Designing a minibinder against PurS

The surface covered by this binder lies on PurS, a bacterial subunit of phosphoribosylformylglycinamidine synthase. It is assembled from loops, short stretches of helix and neighboring strands, and it mixes exposed hydrophobic side chains with amides, charged groups and accessible backbone. Everything said here about structure and binding comes from computer predictions rather than from experiment.

The target sequence is: MTGSTWLARVIVTPKPVVNDPQGLTVAQGLRTLGFDEVAEVRVGKYVEIRVTAEHKREARERVEEMCRKLLANHVIEDFRFEVEEAPAPAEVPSG

The starting binder, 82 residues long, is: GLEEARREAEELLREYREGRFDIEKARRFVRKYIPAGIVSWPLRDLEYVEMDRKGSPEERELGYETLENVIERAENLVEAAQ

Computed backbone of the complex, before any changes:
């Protein structure tokens, strides 16, 4: 397999101006369980993706496409991600 | 396949514009075409659609666009599986 492995850490959240019906339900659930101090809950998604690419720019472009095609609904969600070179797998020292 | 998914999607969009959106029908569409492992995400989006369709003209338009995105992701997955 040609290229390096990159780790993308992706965060997808509802846009600030969009009501979050799941957040409202979670907030109600927390208050039912006794957490009356809860003012607001916003619920997002966190996804870790390992990709193979020769360069960081290529990895970023592919991850952005993944966000637009699957991970986020761009109408109601924002996404952001950071890409870093993935650590090499732990290797057993070869004799 | 994709042709069937497109026909069903067009019906959902038409029904939305005509004020006849049925969230259970939309949920069946999502479950039919989106793998179970990721189905919860577009199902959550449908909650936004349901809320927004009952709102202002601007919110109703946002709901339509949200539904379009749900459909687009489903169609992309169906097309890729062929």
């Amino acid at each position: 397999m040609t290229g390096s492995t990159w780790l993308a850490r992706v965060i997808v959240t509802p846009k600030p101006v969009v009501n979050d019906p799941q957040g409202l339900t979670v907030a109600q659930g927390l208050r039912t369980l006794g957490f009356d101090e809860v003012a607001e809950v916003r619920v997002g998604k966190y996804v870790e993706i390992r990709v193979t690419a020769e360069h960081k720019r290529e990895a970023r472009e592919r991850v952005e496409e993944m966000c637009r095609k699957l991970l986020a609904n761009h109408v109601i969600e924002d996404f952001r991600f950071e890409v870093e070179e993935a650590p090499a797998p732990a290797e057993v020292p070869s004799g | 396949g994709l042709e069937e998914a497109r026909r069903e999607a067009e019906e959902l969009l038409r029904e939305y514009r005509e004020g006849r959106f049925d969230i259970e029908k939309a949920r069946r569409f999502v479950r039919k075409y989106i793998p179970a492992g990721i189905v919860s995400w577009p199902l959550r989006d449908l909650e936004y659609v349901e809320m927004d369709r009952k709102g202002s003209p601007e919110e109703r338009e946002l709901g339509y666009e949200t539904l379009e995105n749900v459909i687009e992701r489903a169609e992309n997955l169906v097309e890729a599986a062929q």

The binder meets this surface with its third and fourth helices. On helix 3, Ile38 touches target Leu70, Trp41 lies against target Lys45, Val47 and Leu71, and Arg44 forms a salt bridge with target Asp20. Further along, binder Tyr48 sits among target Val18, Asp20, Pro21 and Ile76. Helix 4 follows the target segment from Lys69 to Ile76.

Each step mutates the current lead, meaning the best design so far, and is judged against it. Mutations always belong to the binder, and target residues are always labeled as such.

Step 1. The combination p.Glu47Tyr + p.Met51Glu + p.Leu77Lys is predicted to bind far worse. In the starting design, Glu47 and Met51 rest against target Pro21, Met51 also reaches target Asn19, and Leu77 grazes target Leu70. The mutant cannot be placed reliably on the target. Putting charges in place of hydrophobic side chains near nonpolar surface may be costly, but no single mutation can be blamed.

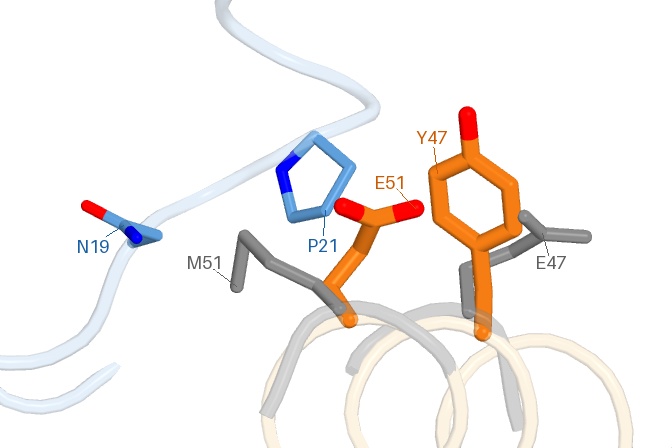
Binder mutations p.Glu47Tyr + p.Met51Glu beside target Asn19 and Pro21, with old side chains in gray, new ones in orange and target residues in blue. In every panel, a dashed line is a polar contact in that particular model; the text counts only contacts that most of the models share.

Step 2. With p.Leu77Met, predicted binding is about the same, and the starting design remains the current lead. Met77 gives up the leucine's marginal contact with target Leu70, while elsewhere Arg44 stops leaning on target Val43. Neither contact appears to contribute much in this design.

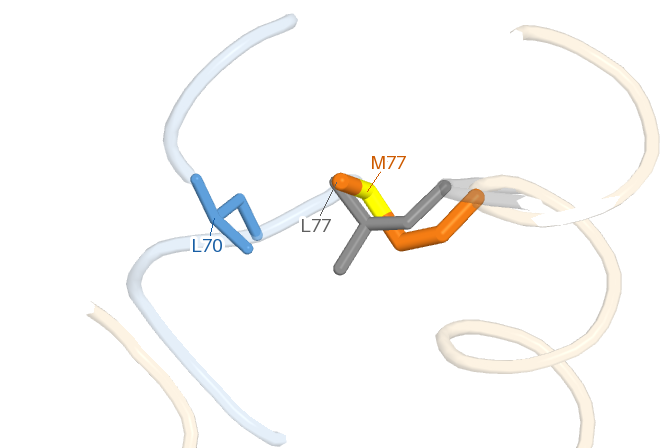
The site of p.Leu77Met, shown with target Leu70.

Step 3. The calculation favors p.Met51Gln, and this variant becomes the current lead. Methionine at this helix 3 position lies against target Asn19 and Pro21. Glutamine keeps the proline contact and makes a hydrogen bond to the backbone of target Asn19. Similar reach with a polar tip probably suits a loop whose backbone is available for bonding.

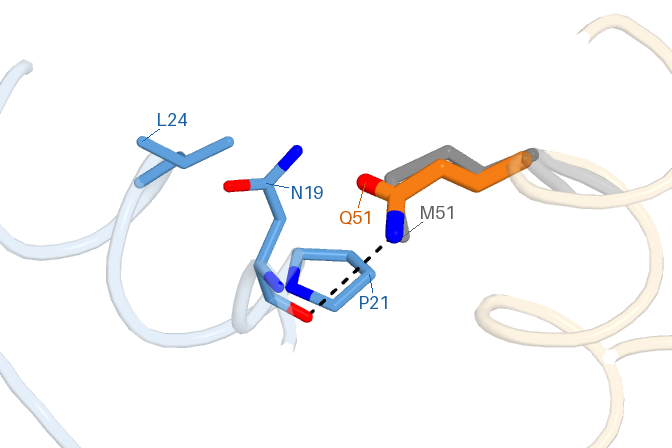
Mutation p.Met51Gln with target Asn19, Pro21 and Leu24.

Step 4. Together, p.Asp52Phe + p.Glu65Asp + p.Asn76Leu are computed to be favorable, and all are carried forward. Neither Asp52 nor Asn76 has a lasting contact, whereas Phe52 covers target Val18 and Ile76, and Leu76 meets target Lys69. Position 65 stays against target Val75. Elsewhere, Leu77 settles onto target Leu70, Glu47 leaves target Pro21, and the hydrogen bonds around target Asn19 and Asp20 rearrange. Added nonpolar burial is a plausible cause, although the mutations' shares cannot be separated.

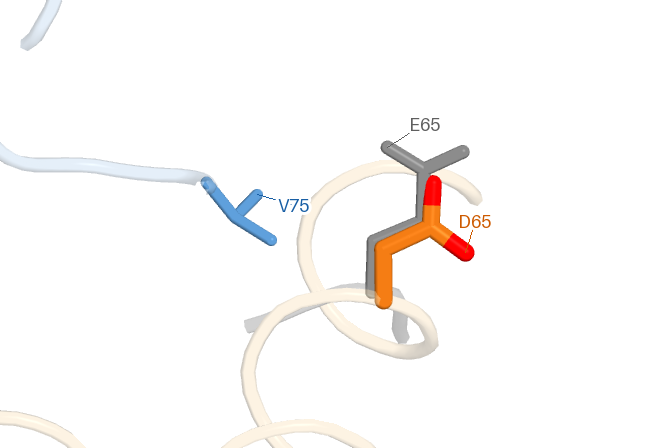
A view of p.Glu65Asp next to target Val75.

Step 5. The set p.Asp45Thr + p.Tyr48Met + p.Arg73Asp is strongly disfavored by the calculation. In the current lead, Asp45 hydrogen-bonds to target Asn73, Tyr48 spans target Val18 through Pro21 as well as Ile76, and Arg73 bonds to the backbone of target Leu70. No dependable complex emerges for the mutant, perhaps because central contacts on both helices are disturbed at once.

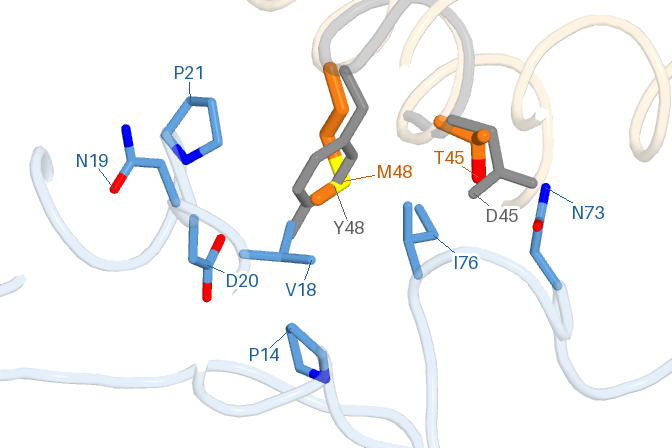
Mutations p.Asp45Thr + p.Tyr48Met among target residues including Val18, Asp20, Pro21, Asn73 and Ile76.

Step 6. On its own, p.Asp65Ile is predicted to bind far worse. Both side chains touch target Val75 from helix 4, and Arg73 even gains a contact with target Asn73 and loses its proximity to the like charge of target Lys45. The contacts do not explain the loss. A hydrophobic neighbor on the target is no guarantee that a hydrophobic replacement helps.

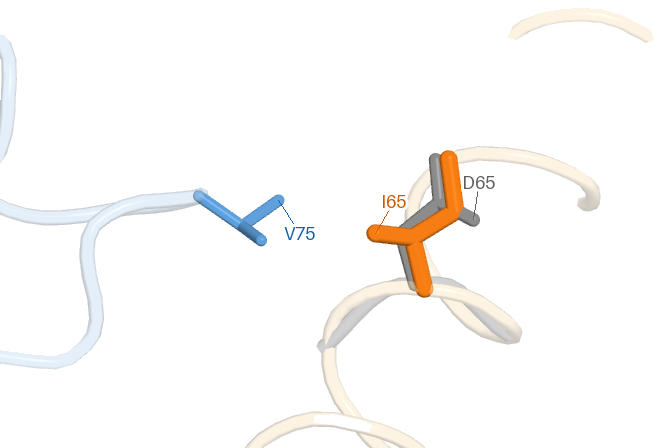
Mutation p.Asp65Ile alongside target Val75.

Step 7. The mutation p.Arg44Ser is computed to be unfavorable. Arginine reaches from helix 3 to pair with target Asp20 and to hydrogen-bond with target Gln22 and the backbone of target Val43. Serine holds none of these partners. Because nothing else is mutated, this is direct evidence for arginine here, probably reflecting its length and its charged, hydrogen-donating tip.

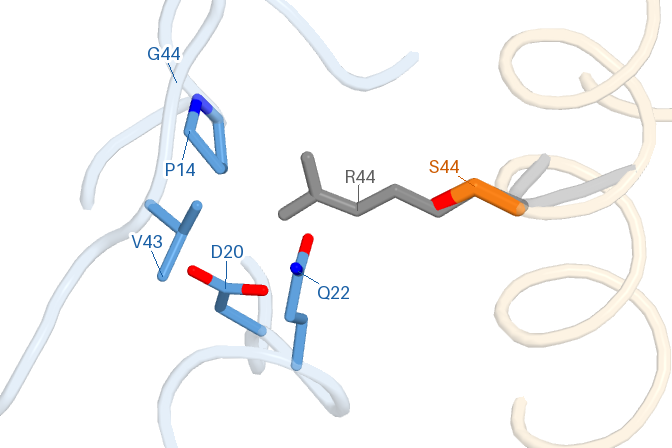
The surroundings of p.Arg44Ser, including target Asp20, Gln22 and Val43.

Step 8. Predicted binding is far worse for p.Asp45Asn + p.Tyr48Met + p.Thr66Met. All the original residues touch target Ile76, and both Asp45 and the backbone of Thr66 hydrogen-bond to target Asn73. The new arrangement is too uncertain to interpret. Loss of the broad Tyr48 ring is shared with step 5, but so is loss of Asp45, leaving the cause open.

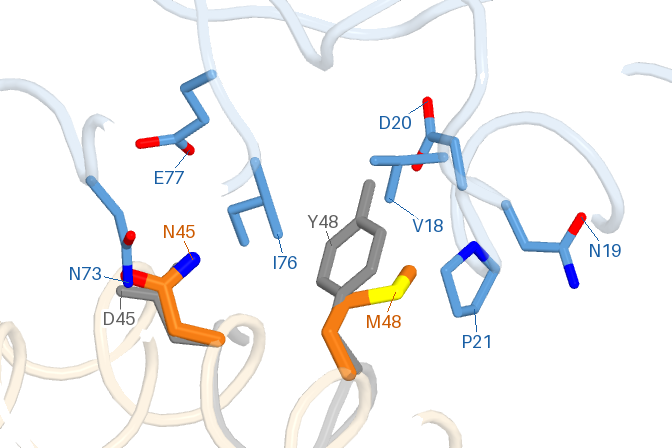
Mutations p.Asp45Asn + p.Tyr48Met with target Val18 through Pro21, Asn73, Ile76 and Glu77.

Step 9. The calculation strongly disfavors p.Trp41Gln + p.Arg44Glu + p.Val70Ile. Gln41 still touches target Lys45 and adds hydrogen bonds to target Glu77 and the backbone of target Leu71, but it lacks the tryptophan's packing against target Val47 and Leu71. Glu44 loses the arginine's contacts and may be repelled by target Asp20. Position 70 only brushes target Asn73 either way. The new polar bonds apparently cannot repay what is removed.

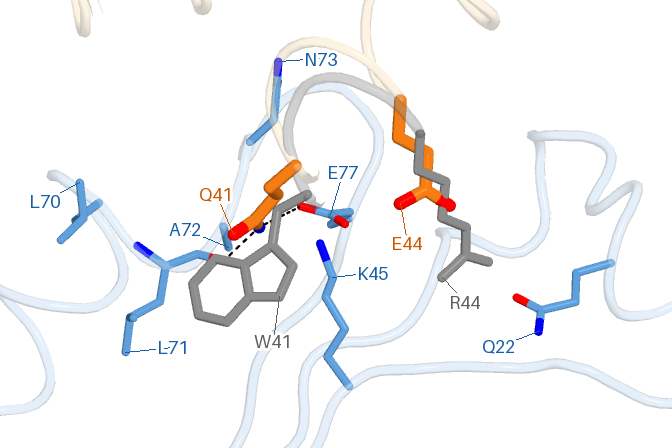
Mutations p.Trp41Gln + p.Arg44Glu with target residues including Gln22, Lys45, Leu71 and Glu77.

Step 10. A binder carrying p.Ile38Tyr + p.Gln51Leu + p.Thr66Tyr is predicted to bind far worse. In the current lead, Ile38 touches target Leu70, Gln51 hydrogen-bonds to target Asn19, and Thr66 rests on target Ile76. The mutant finds no convincing placement. Leucine cannot make the glutamine's bond, and tyrosine may be too large at position 66, where the binder backbone comes close enough to bond with target Asn73.

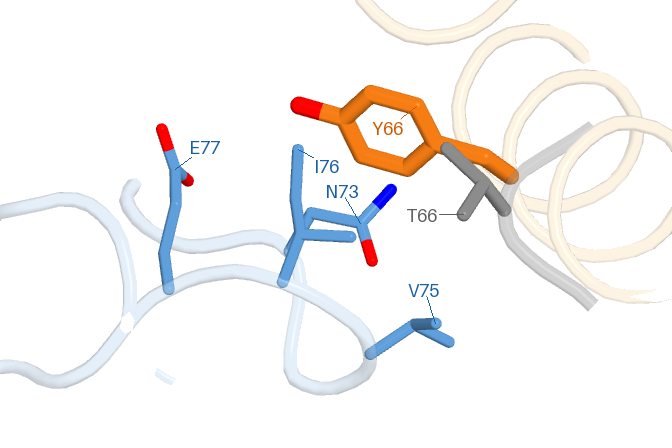
Mutation p.Thr66Tyr with target Asn73, Val75, Ile76 and Glu77.

Step 11. The combination p.Arg44Ser + p.Thr66Tyr + p.Leu76Ile is computed to be highly unfavorable. It removes the polar network of Arg44, enlarges the residue beside target Ile76 and reshapes the one against target Lys69. No trustworthy structure results. Ser44 alone costs less in step 7, so the other mutations probably add to the damage.

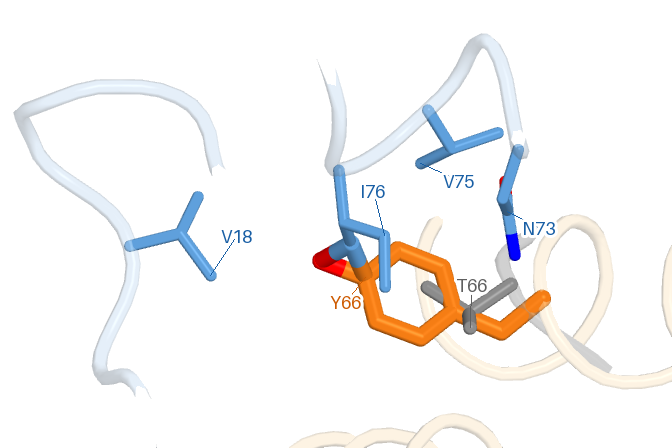
A view of p.Thr66Tyr with target Val18, Asn73, Val75 and Ile76.

Step 12. A binder carrying p.Ile38Met + p.Pro42Phe + p.Gln51Tyr is predicted to bind better and becomes the current lead. Met38 keeps the contact with target Leu70, and Phe42 joins it where proline has no stable partner. Tyr51 retains a hydrogen bond to target Asn19 while lying against that residue and target Pro21 and Leu24. Among other shifts, Trp41 bonds to the backbone of target Leu71, and Tyr48 returns its bond to target Asp20. Wider aromatic coverage and removal of a proline from helix 3 may both help, but neither is tested alone.

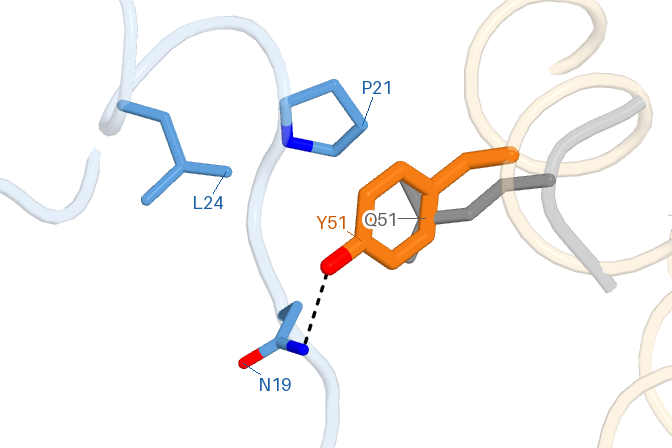
Mutation p.Gln51Tyr beside target Asn19, Pro21 and Leu24.

Step 13. The reversion p.Asp65Glu is computed to be roughly neutral, so Asp65 stays. Either acid touches target Val75. This suggests that the gain in step 4 comes from position 52, position 76 or both. Read with step 6, it also suggests that charge or polarity matters more than length at position 65.

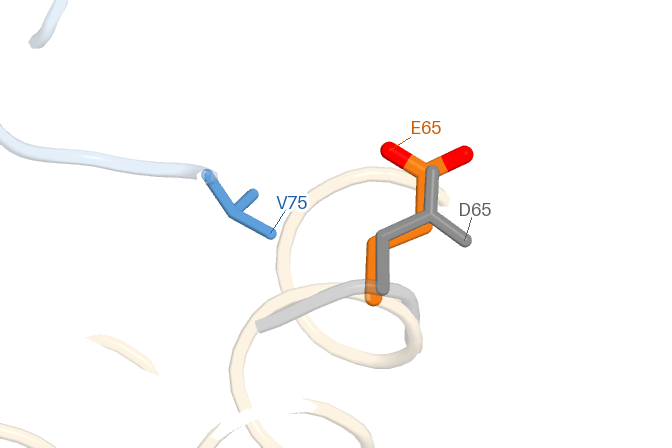
The site of p.Asp65Glu, with target Val75.

Step 14. Taken together, p.Met38Leu + p.Thr66Lys + p.Arg73Ala are strongly disfavored by the calculation. Met38 and Arg73 both touch target Leu70 in the current lead, with the arginine also extending over target Lys69 and Asn73. The mutant has no well-defined position on the target. Alanine lacks that reach, and lysine may fit poorly in place of threonine beside target Ile76.

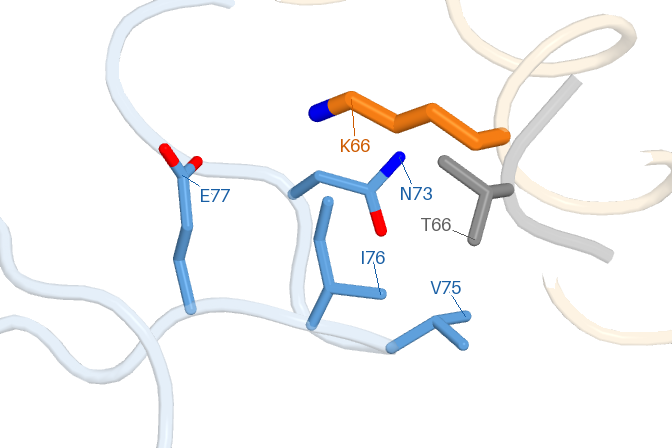
Mutation p.Thr66Lys among target Asn73, Val75, Ile76 and Glu77.

Step 15. For p.Trp41Arg + p.Asn69Asp + p.Leu77Lys, predicted binding is far worse. Arg41 bonds to the backbone of target Leu70, but it forfeits the tryptophan's packing and brings a positive charge near target Lys45. Lys77 loses contact with target Leu70, while Asp69 preserves the hydrogen bonds to target Asn73 and His74. The Arg44 salt bridge and the Thr66 backbone bond also disappear. As in step 9, polar replacements seem a poor exchange for nonpolar contact.

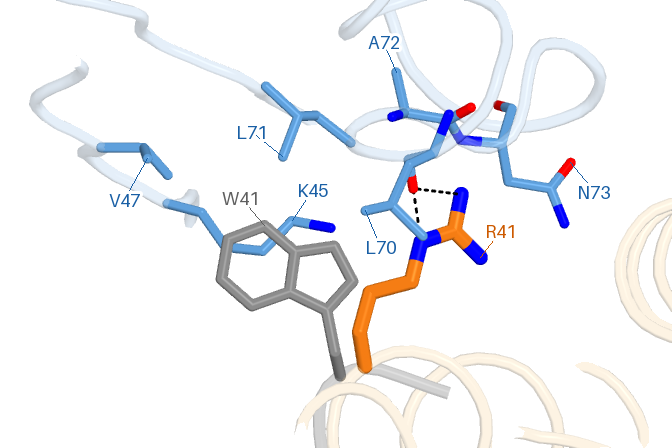
Mutation p.Trp41Arg with target residues including Lys45, Val47, Leu70 and Leu71.

Step 16. The calculation disfavors p.Arg44Lys + p.Tyr51Lys + p.Leu77Phe. Lys44 reproduces the arginine's salt bridge and hydrogen bonds, though not its packing against target Val43, and Phe77 still meets target Leu70. Lys51, however, loses the tyrosine's hold on target Asn19, Pro21 and Leu24. That is the most visible loss and a likely contributor, although it is not isolated.

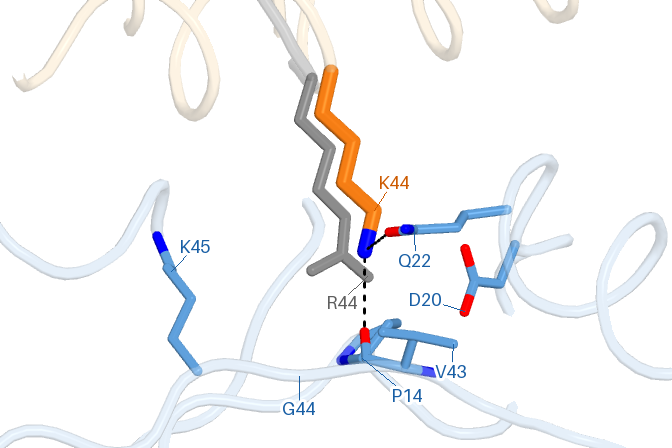
The surroundings of p.Arg44Lys, including target Asp20, Gln22 and Val43.

Step 17. The variant p.Arg44Leu + p.Thr66Val + p.Leu76Phe is predicted to bind worse. Leu44 touches target Gln22 but cannot supply the arginine's polar bonds. Val66, close to threonine in shape, keeps the backbone bond to target Asn73 and contacts target Val75 and Ile76. Phe76 stays on target Lys69, while Phe52 slips off target Ile76. A penalty at position 44 would agree with step 7.

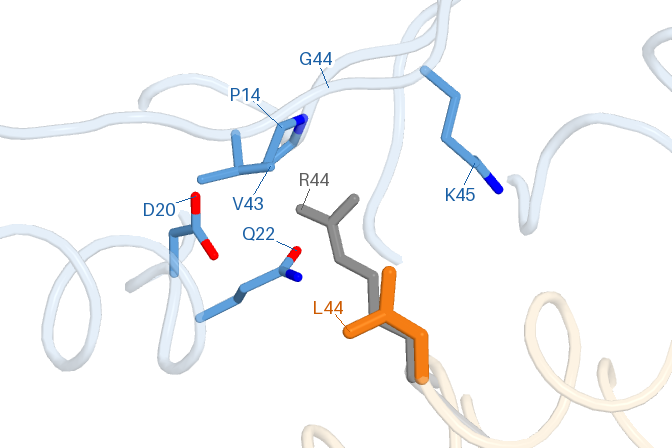
Mutation p.Arg44Leu with target residues including Asp20, Gln22 and Val43.

Step 18. Predicted binding is essentially unchanged by p.Glu15Asp, which is not kept. Neither side chain engages the target from this position on helix 1. The salt bridge between Arg44 and target Asp20 is missing from this model, a warning against reading too much into any single computed contact.

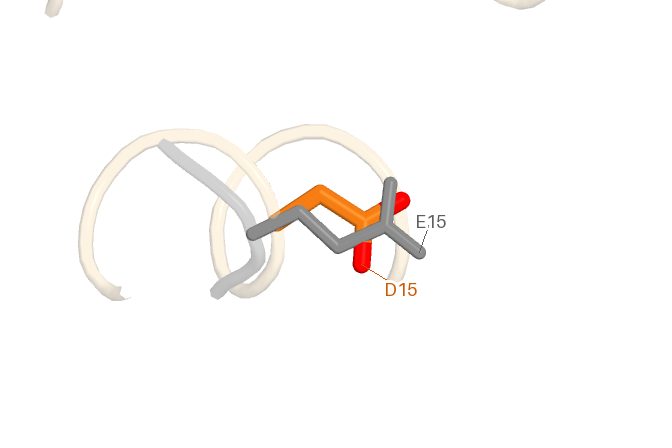
Mutation p.Glu15Asp, with no target residue near enough to be drawn.

Step 19. The calculation is about indifferent to p.Glu47Asp, and the current lead stands. Glu47 only skims target Pro21, and the shorter aspartate makes no persistent contact. This helix 3 position appears to be peripheral.

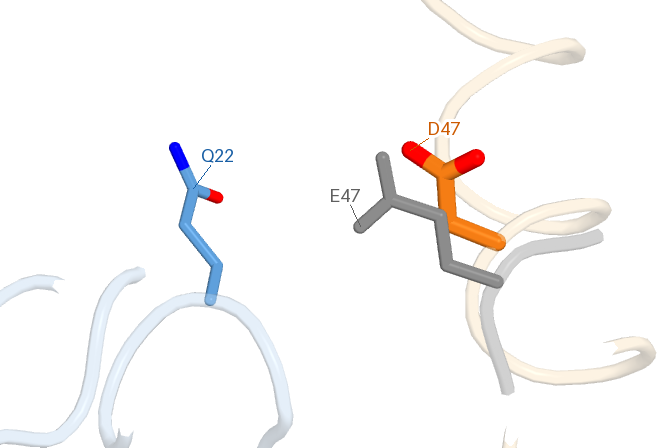
A view of p.Glu47Asp with target Gln22.

The best design overall is the one from step 12, which is predicted to bind far better than the start and has a confidently modelled interface. Relative to the starting binder, it carries p.Ile38Met + p.Pro42Phe + p.Met51Tyr + p.Asp52Phe + p.Glu65Asp + p.Asn76Leu.

Its sequence is: GLEEARREAEELLREYREGRFDIEKARRFVRKYIPAGMVSWFLRDLEYVEYFRKGSPEERELGYDTLENVIERAELLVEAAQ

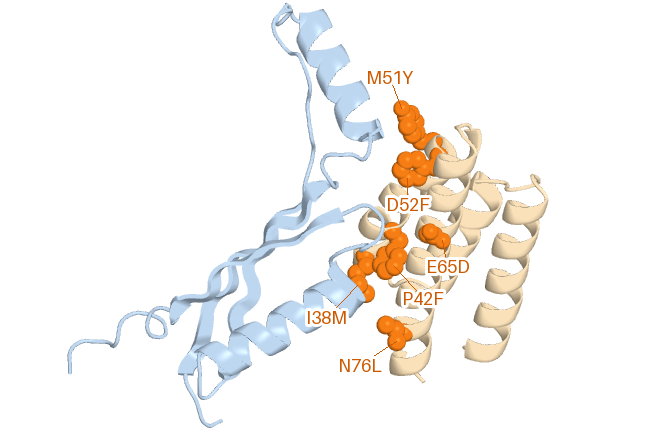
The whole final complex, with the target in pale blue, the binder in pale orange and side chains that differ from the start as orange spheres.

For this target, the predictions favor a helix 3 rich in large nonpolar and aromatic side chains. Trp41 covers target Lys45, Val47 and Leu71, Met38 and Phe42 meet target Leu70, and Tyr48 and Phe52 share target Val18 and Ile76. Position 51 does best with an uncharged residue that can hydrogen-bond to target Asn19, with tyrosine giving the widest coverage. Position 44 calls for a long, positive hydrogen-bond donor facing target Asp20, Gln22 and Val43, and arginine is the best-supported choice.

On helix 4, the favored designs have an acid at position 65, a compact threonine at 66, arginine at 73, and leucines at 76 and 77 against target Lys69 and Leu70. Binder Asp45, Asn69 and the Thr66 backbone surround target Asn73 with hydrogen bonds.

The predictions argue against serine at binder position 44 and isoleucine at 65, each tested alone. With less certainty, since these mutations come in groups, they also discourage replacing Trp41, Asp45, Tyr48 or Arg73, putting an acid or leucine at 44, adding bulk at 66, and placing charge at 51 or 77. Overall, they favor extending nonpolar coverage while keeping the central aromatic residues and the polar network in place.